The target is the ferric uptake regulation protein from Campylobacteraceae.

Target sequence: MVNDRVFTKFLNMIFPDSKDFPTRSAIIKILFYNKHLSTKMIKEIYEKQEKNSVNISTIYQTINLLEEKNLIKSINLKNVIYYELENGLRHDHLVCIKCGKIVEFIDNSFSSLEQNLGKIYEFNIEGRILILQGVCKKCQLS

Starting minibinder sequence: RWFLIIFFEYEGRAYLAPVDLEGGEPTPDSEAIIYDDDDNETRVTLAQLQSLFPDMTNVRIFRFRQ

Co-folded model of the target and the binder:
């Protein structure tokens, strides 16, 4: 069970004026506990839990403030933009093609390569999907 | 100015650990303050953080600017 005290501490660190902006704070809380939310989804969650309406413009204003602080990223999927708070810790996957064993790993050299390719090809890189396929040691012996 | 905050969960409880960067990159000796869900504070280094919470889950690292 997640305690509001930890979230409140986080919120005060990123926005010291958070007590003056309760709607913005509630939107950030929704983004803190949920991944891959469109603005429509944020509005629906907000209105269900707060039992009060929210203007979509307020949601966009909150997203813009988070972008200015480098705290949010987005993915465009089938012409819908989905948002999540930025997480600097990424995992990639090794998959055994014989037994389906999955190993999560972190190797920061992939992040460096990603950034360099973004510079070379003039892309704003918003993420990667990396799956290395192979045969695990157990399956190699059979 | 850039700031670093680590959020994680351990044994069903949430923790928040802002890291003092001293104007540089984090090192194992960088200091952090761990806040738990009962408002307790514990001062640690990053090396001590890993030792105290060896199987932390749902780790999120927020690097942001003010």
């Amino acid at each position: 069970m997640v305690n509001d005290r930890v979230f409140t501490k986080f919120l005060n660190m990123i926005f010291p004026d958070s007590k003056d902006f309760p709607t913005r704070s509630a939107i950030i809380k929704i983004l803190f506990y949920n991944k891959h939310l469109s603005t429509k989804m944020i509005k629906e969650i907000y209105e269900k839990q707060e039992k009060n309406s929210v203007n979509i413009s307020t949601i966009y204003q909150t997203i813009n403030l988070l972008e200015e602080k480098n705290l949010i990223k987005s993915i465009n999927l089938k012409n819908v933009i989905y948002y999540e708070l930025e997480n600097g810790l990424r995992h990639d996957h090794l998959v055994c093609i014989k037994c389906g064993k999955i190993v999560e790993f972190i190797d920061n050299s992939f992040s460096s390569l990603e950034q360099n390719l973004g510079k070379i090809y003039e892309f704003n890189i918003e993420g990667r999907i990396l799956i290395l396929q192979g045969v695990c040691k157990k399956c190699q012996l059979s | 100015r850039w700031f670093l905050i680590i959020f994680f969960e351990y044994e069903g409880r949430a923790y928040l650990a802002p890291v003092d960067l001293e104007g540089g990159e984090p090192t194992p000796d960088s200091e952090a303050i761990i806040y738990d869900d009962d408002d307790n504070e514990t001062r640690v280094t990053l090396a001590q953080l890993q030792s105290l919470f060896p199987d932390m889950t749902n780790v999120r690292i927020f690097r942001f600017r003010q």

All structures and outcomes here are computed, with the effect of each swap inferred from a predicted interface rather than measured.

The first candidate carries R63K in the binder's fifth strand, where Arg63 only grazes target Lys69 and Asn70. With R63K in place, predicted binding stays about level. Lysine makes the same marginal contact, which suggests that either long, positive side chain will serve. The starting design remains the baseline.

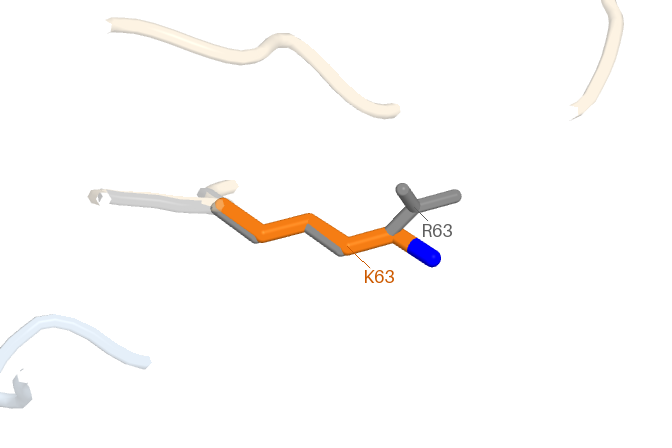
The R63K swap, with the old side chain in gray and the new one in orange; target residues, blue in close-ups, are too distant to appear here. The close-ups each come from a single predicted structure, whose polar contacts are dashed; some don't hold up in repeat predictions, and the text doesn't count them.

I5V and F7V together shrink two first-strand residues: Ile5, which rests on target Phe10 and Met13, and Phe7, which meets target Val6 and Phe32. In silico, affinity declines sharply relative to the baseline. The binder cannot be placed reliably on the target. The valines may be too short to fill this hydrophobic patch, although their effects cannot be separated.

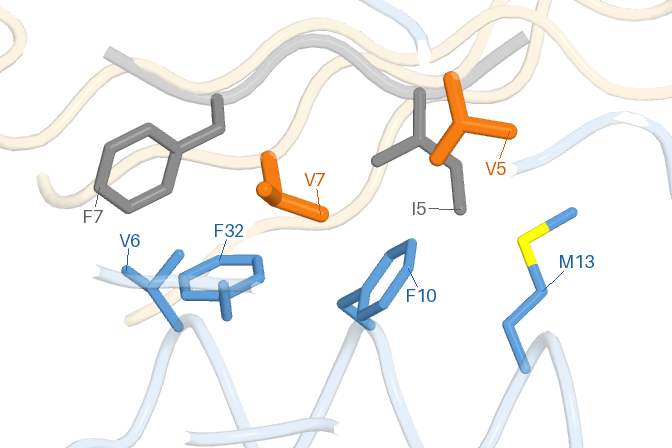
I5V and F7V, with target Val6, Phe10, Met13 and Phe32.

L16P replaces a second-strand leucine that lies against target Val6, Lys9, Phe10 and Met13. What this swap does to predicted binding is reduce it. Pro16 reaches only target Arg5 and Lys9, and nearby contacts rearrange, with binder Ile5 leaving target Phe10 and new backbone hydrogen bonds forming to target Arg5. Proline lacks both leucine's reach and a backbone amide hydrogen, so it probably covers less of the target helix and distorts its own strand.

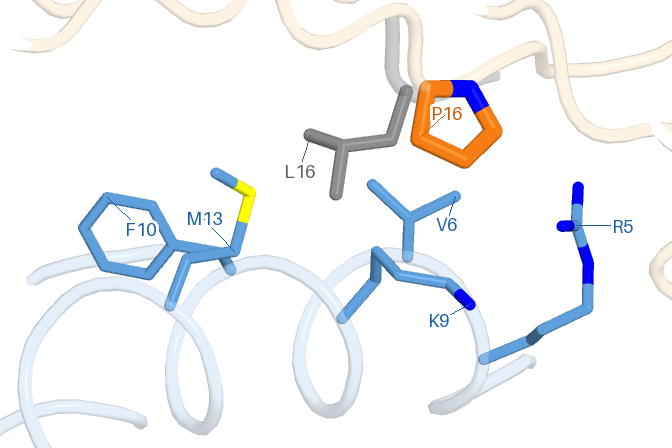
L16P, with target Arg5, Val6, Lys9, Phe10 and Met13.

S30D changes a binder loop serine that has no stable contact with the target. The S30D form is predicted to grip the target less tightly. Aspartate makes no lasting contact either, so the interface contacts do not explain the decline.

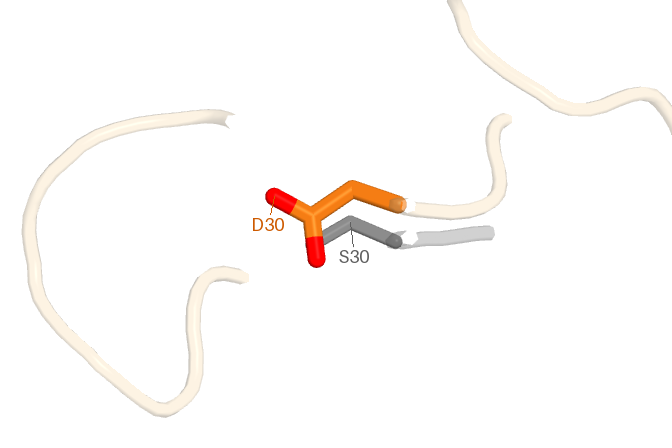
S30D, with no target residue near enough to be drawn.

The next candidate combines I5W and Y35E. Binder Ile5 touches target Phe10 and Met13, while Tyr35, in the third strand, lies against target Lys9 and Met13. Introducing the pair gives a large decline in modelled binding. No dependable binding arrangement emerges. Tryptophan may crowd the patch, and glutamate may be a poor cover for methionine, but neither swap is tested alone.

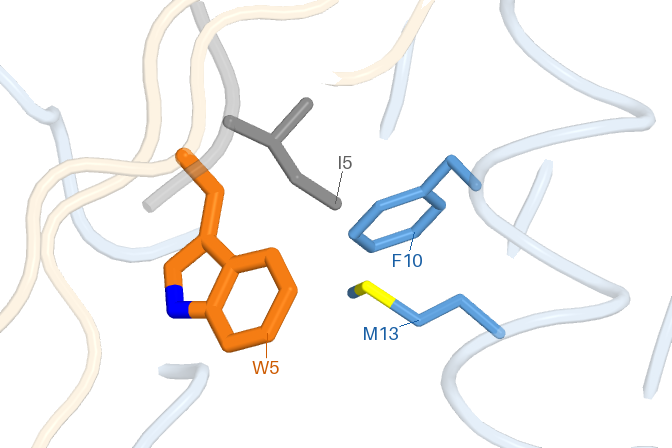
I5W, with target Phe10 and Met13.

E9I alters a first-strand glutamate with no consistent target contact, and L16M alters the leucine spanning target Val6, Lys9, Phe10 and Met13. With both in place, predicted binding falls steeply. Ile9 merely brushes target Val2 and Asn3, Met16 keeps only target Lys9, and binder Tyr35 parts from target Met13. Lost hydrophobic coverage is a plausible cause, though either swap could be responsible.

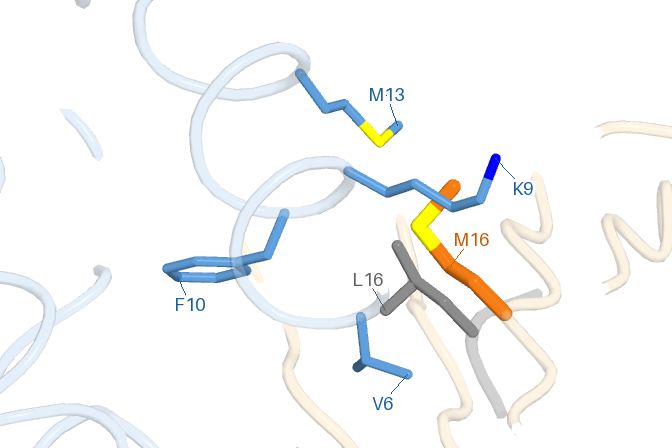
L16M, with target Val6, Lys9, Phe10 and Met13.

F64S and R65E change neighbors in the fifth strand. Phe64 sits against target Ile14 and Leu71, and the Arg65 backbone hydrogen-bonds to that of target Lys69. In silico, affinity drops far below the baseline. Ser64 hardly reaches the two hydrophobic residues, Glu65 holds no stable contact, and binder Trp2 loses target Asn70. Removing the ring probably leaves a gap, and the charge reversal may also unsettle this end of the strand.

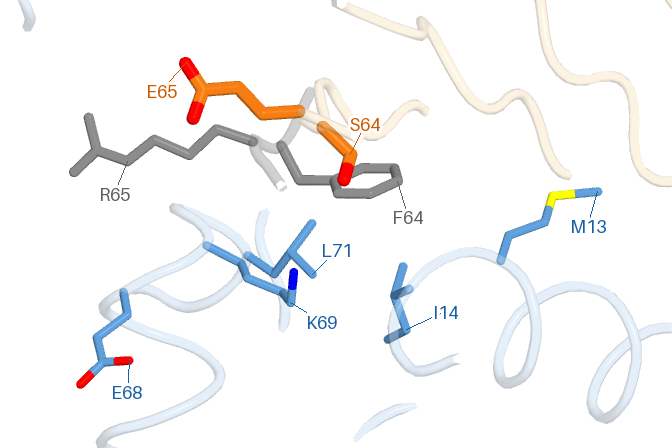
F64S and R65E, with target Met13, Ile14, Glu68, Lys69 and Leu71.

T45L and R60M come next. Thr45, in the binder's fourth strand, has no persistent target contact, whereas Arg60, in the fifth, hydrogen-bonds to the backbone of target Phe32. The pair's effect on predicted binding is to reduce it greatly. The modelled complex is too uncertain to assign contacts. Methionine cannot reproduce arginine's hydrogen bond, which may matter in this sequence, but a contribution from T45L cannot be excluded.

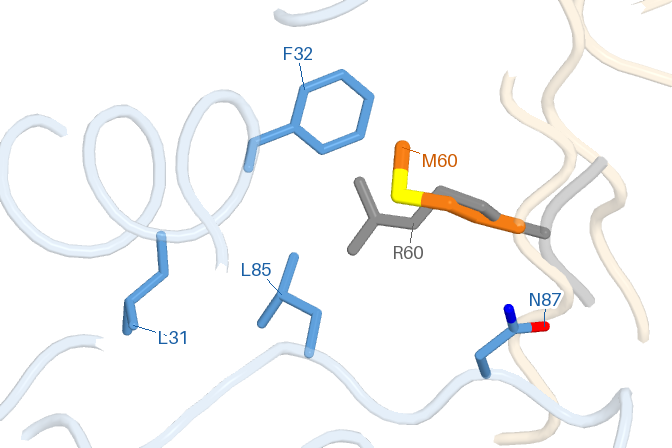
R60M, with target Leu31, Phe32, Leu85 and Asn87.

L16R puts arginine in place of the binder leucine that covers target Val6, Lys9, Phe10 and Met13. This form is expected to grip the target far less tightly. It has no trustworthy placement, perhaps because a positive charge is unwelcome on a hydrophobic surface beside target Arg5 and Lys9. Together with the proline and methionine candidates, this suggests that leucine's shape and nonpolar character both count.

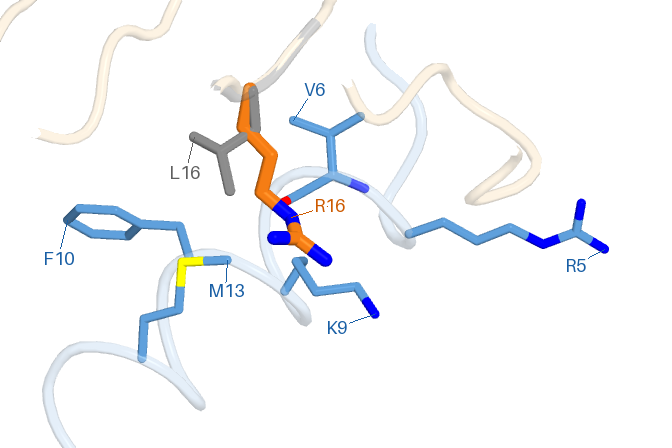
L16R laid onto the baseline's pose, with target Arg5, Val6, Lys9, Phe10 and Met13.

R60L, on its own, replaces the binder arginine that bonds to the backbone of target Phe32. Introducing it brings a large decline in computed binding. The prediction does not settle on a reliable complex. Leucine's side chain cannot donate a hydrogen bond, and apparently nothing else in this baseline makes up for the loss.

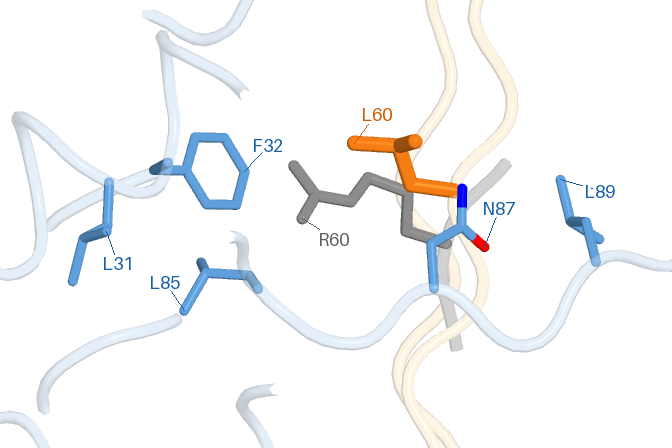
R60L, with target Leu31, Phe32, Leu85, Asn87 and Leu89.

F64Y adds a hydroxyl to the binder ring that contacts target Ile14 and Leu71. With F64Y in place, predicted binding rises. Tyr64 keeps both partners and also lies against target Lys69, while the backbone of binder Arg63 gains a hydrogen bond to target Asn70. Tyrosine probably suits this boundary because its ring covers hydrophobic residues and its tip tolerates polar surroundings. This candidate becomes the baseline.

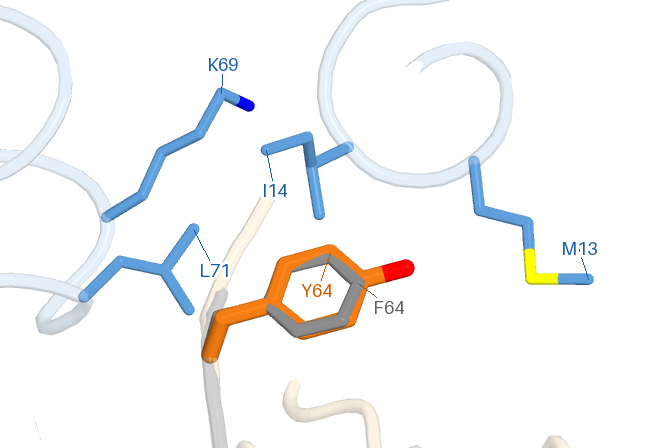
F64Y, with target Met13, Ile14, Lys69 and Leu71.

P18N replaces a second-strand proline that rests on target Met13. In silico, affinity declines greatly relative to the new baseline. Asn18 still meets that methionine, but binder Leu16 loses target Val6 and Phe10, and the backbone of binder Ile61 loses its bond to target Asn87. Binder Asp36 and Asp37 gain polar contacts with target Arg5. Proline may therefore set a local shape that keeps Leu16 seated, and the added polar contacts seem a poor exchange.

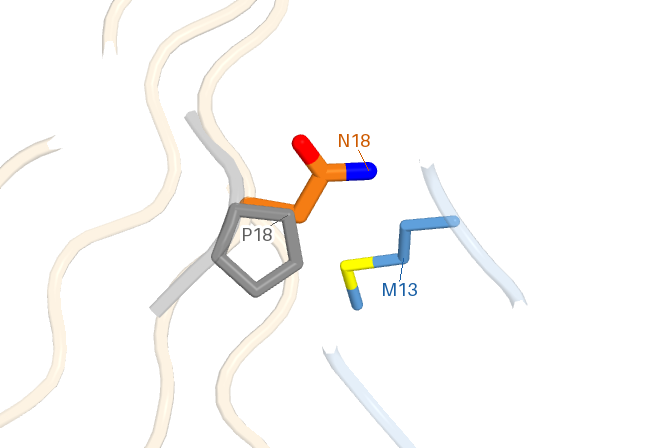
P18N, with target Met13.

D37E lengthens an acidic binder loop residue that touches target Asn3. What it does to predicted binding is essentially nothing. Glu37 keeps the same contact and charge, and the loop presumably accommodates the extra length. The swap is not retained.

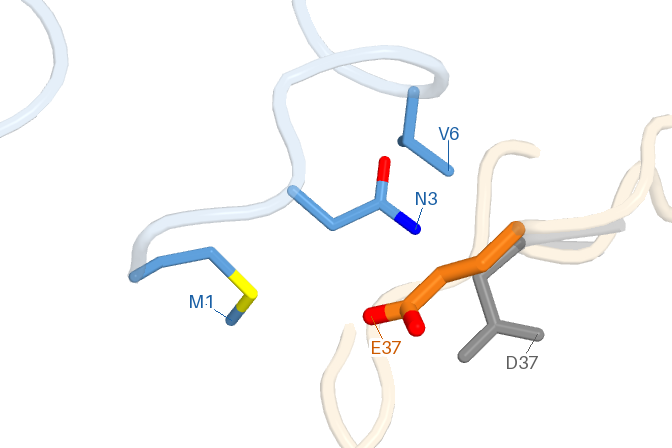
D37E, with target Met1, Asn3 and Val6.

W2S and I5F both alter the first strand, where Trp2 leans on target Asn70 and Ile5 on target Phe10 and Met13. This form is predicted to hold the target much less tightly. Ser2 has no lasting contact, while Phe5 keeps isoleucine's partners and adds target Ile14. Binder Arg60 and Ile61 lose their hydrogen bonds to target Phe32, Asn87 and Gly88, and binder Arg63 now pairs with the backbone of target Glu86. The fifth strand appears to slip, whether from added bulk at position 5, the missing tryptophan, or both.

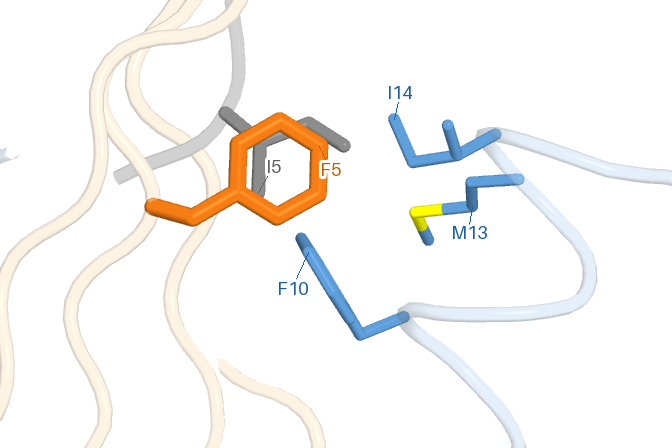
I5F, with target Phe10, Met13 and Ile14.

F7I exchanges the binder ring touching target Val6 and Phe32 for a branched aliphatic side chain. Introducing F7I yields an improvement in modelled binding. Ile7 retains both partners and adds target Phe10, and binder Phe62 gains contact with target Glu86. Isoleucine favors strands and may fit this patch more closely than a flat ring. The earlier valine was shorter and came with I5V, so it need not conflict with this reading. F7I joins F64Y in the baseline.

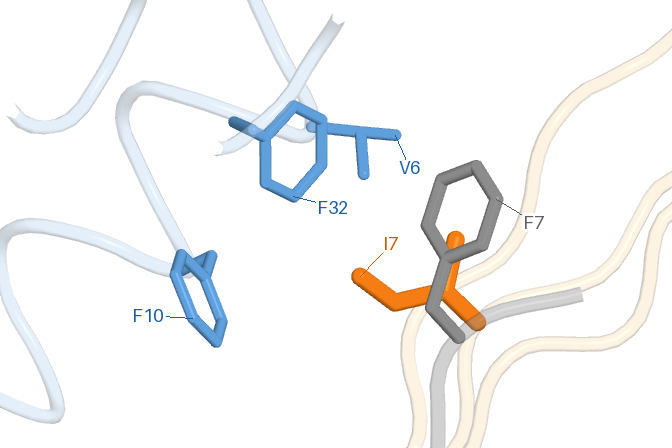
F7I, with target Val6, Phe10 and Phe32.

A14Q is paired with Q50E. In the current baseline, second-strand Ala14 only skims target Val6, and Gln50, in the binder's helix, has no regular target contact. With both swaps in place, predicted binding stays roughly level. Gln14 hydrogen-bonds to the backbone of target Asn3 and rests on target Val6, but binder Ile7 loses target Phe10, and the contacts of binder Ile61 shift. Gains and losses may cancel, and the baseline is unchanged.

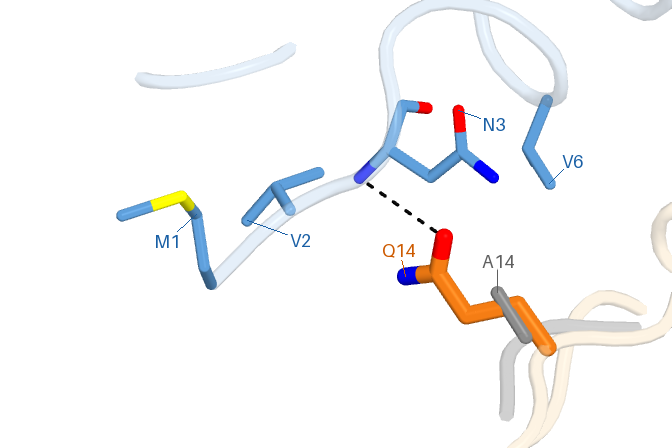
A14Q in the candidate with Q50E, showing target Met1, Val2, Asn3 and Val6.

A14Q is then paired with R60M. Binder Ala14 lightly touches target Val6, while binder Arg60 both lies against target Phe32 and bonds to its backbone. In silico, affinity improves over the baseline. Gln14 now hydrogen-bonds to the backbones of target Met1 and Asn3 and to the Asn3 side chain, and it nestles against target Val2 and Asn3. Met60 stays against target Phe32 without the hydrogen bond. A firmer hold on the target's N-terminus may make that bond dispensable, which would fit the poor results of methionine and leucine when position 14 is alanine. Neither swap is isolated, so the credit belongs to the pair, and both are kept.

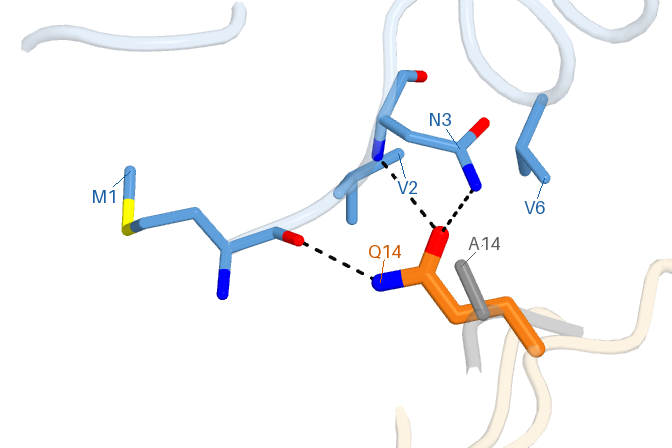
A14Q in the candidate with R60M, showing target Met1, Val2, Asn3 and Val6.

The best design overall carries F7I, A14Q, R60M and F64Y. Its predicted binding is far better than that of the starting design, and its interface is modelled with confidence.

Final sequence: RWFLIIIFEYEGRQYLAPVDLEGGEPTPDSEAIIYDDDDNETRVTLAQLQSLFPDMTNVMIFRYRQ

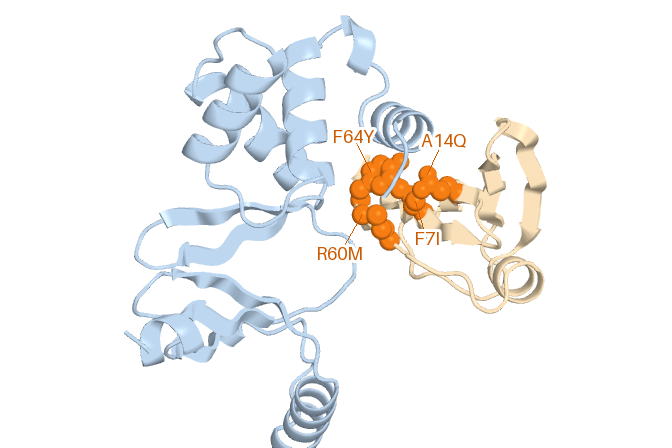
The whole final complex, with the target in pale blue, the binder in pale orange and the side chains that differ from the start as orange spheres.

The predictions favor a binder that covers the target's hydrophobic Val6, Phe10, Met13 and Phe32 with closely fitted nonpolar side chains: isoleucine at binder positions 5 and 7, leucine at 16 and proline at 18, flanked by Tyr35. Along the fifth strand, they favor Phe62 against target Phe10, Phe32, Leu71 and Leu85, and tyrosine at 64 against target Ile14, Lys69 and Leu71. Backbone hydrogen bonds from binder positions 61, 63 and 65 reach target Gly88, Asn70 and Lys69, respectively. At the edge, they favor glutamine at 14 bonding to the target's N-terminus, in combination with methionine at 60. Binder Asp37 and Asp39 form salt bridges with target Arg5 in the final model, although contacts with that arginine also appear in poorer candidates.

The predictions disfavor proline or positive charge at binder position 16, asparagine at 18 and, for no evident reason, aspartate at 30. They also disfavor a nonpolar replacement for Arg60 without Gln14. Candidates that resize Ile5 or remove the rings at binder positions 2, 35 or 64 all fare much worse, so those swaps are best avoided, with the caveat that each is seen only alongside another.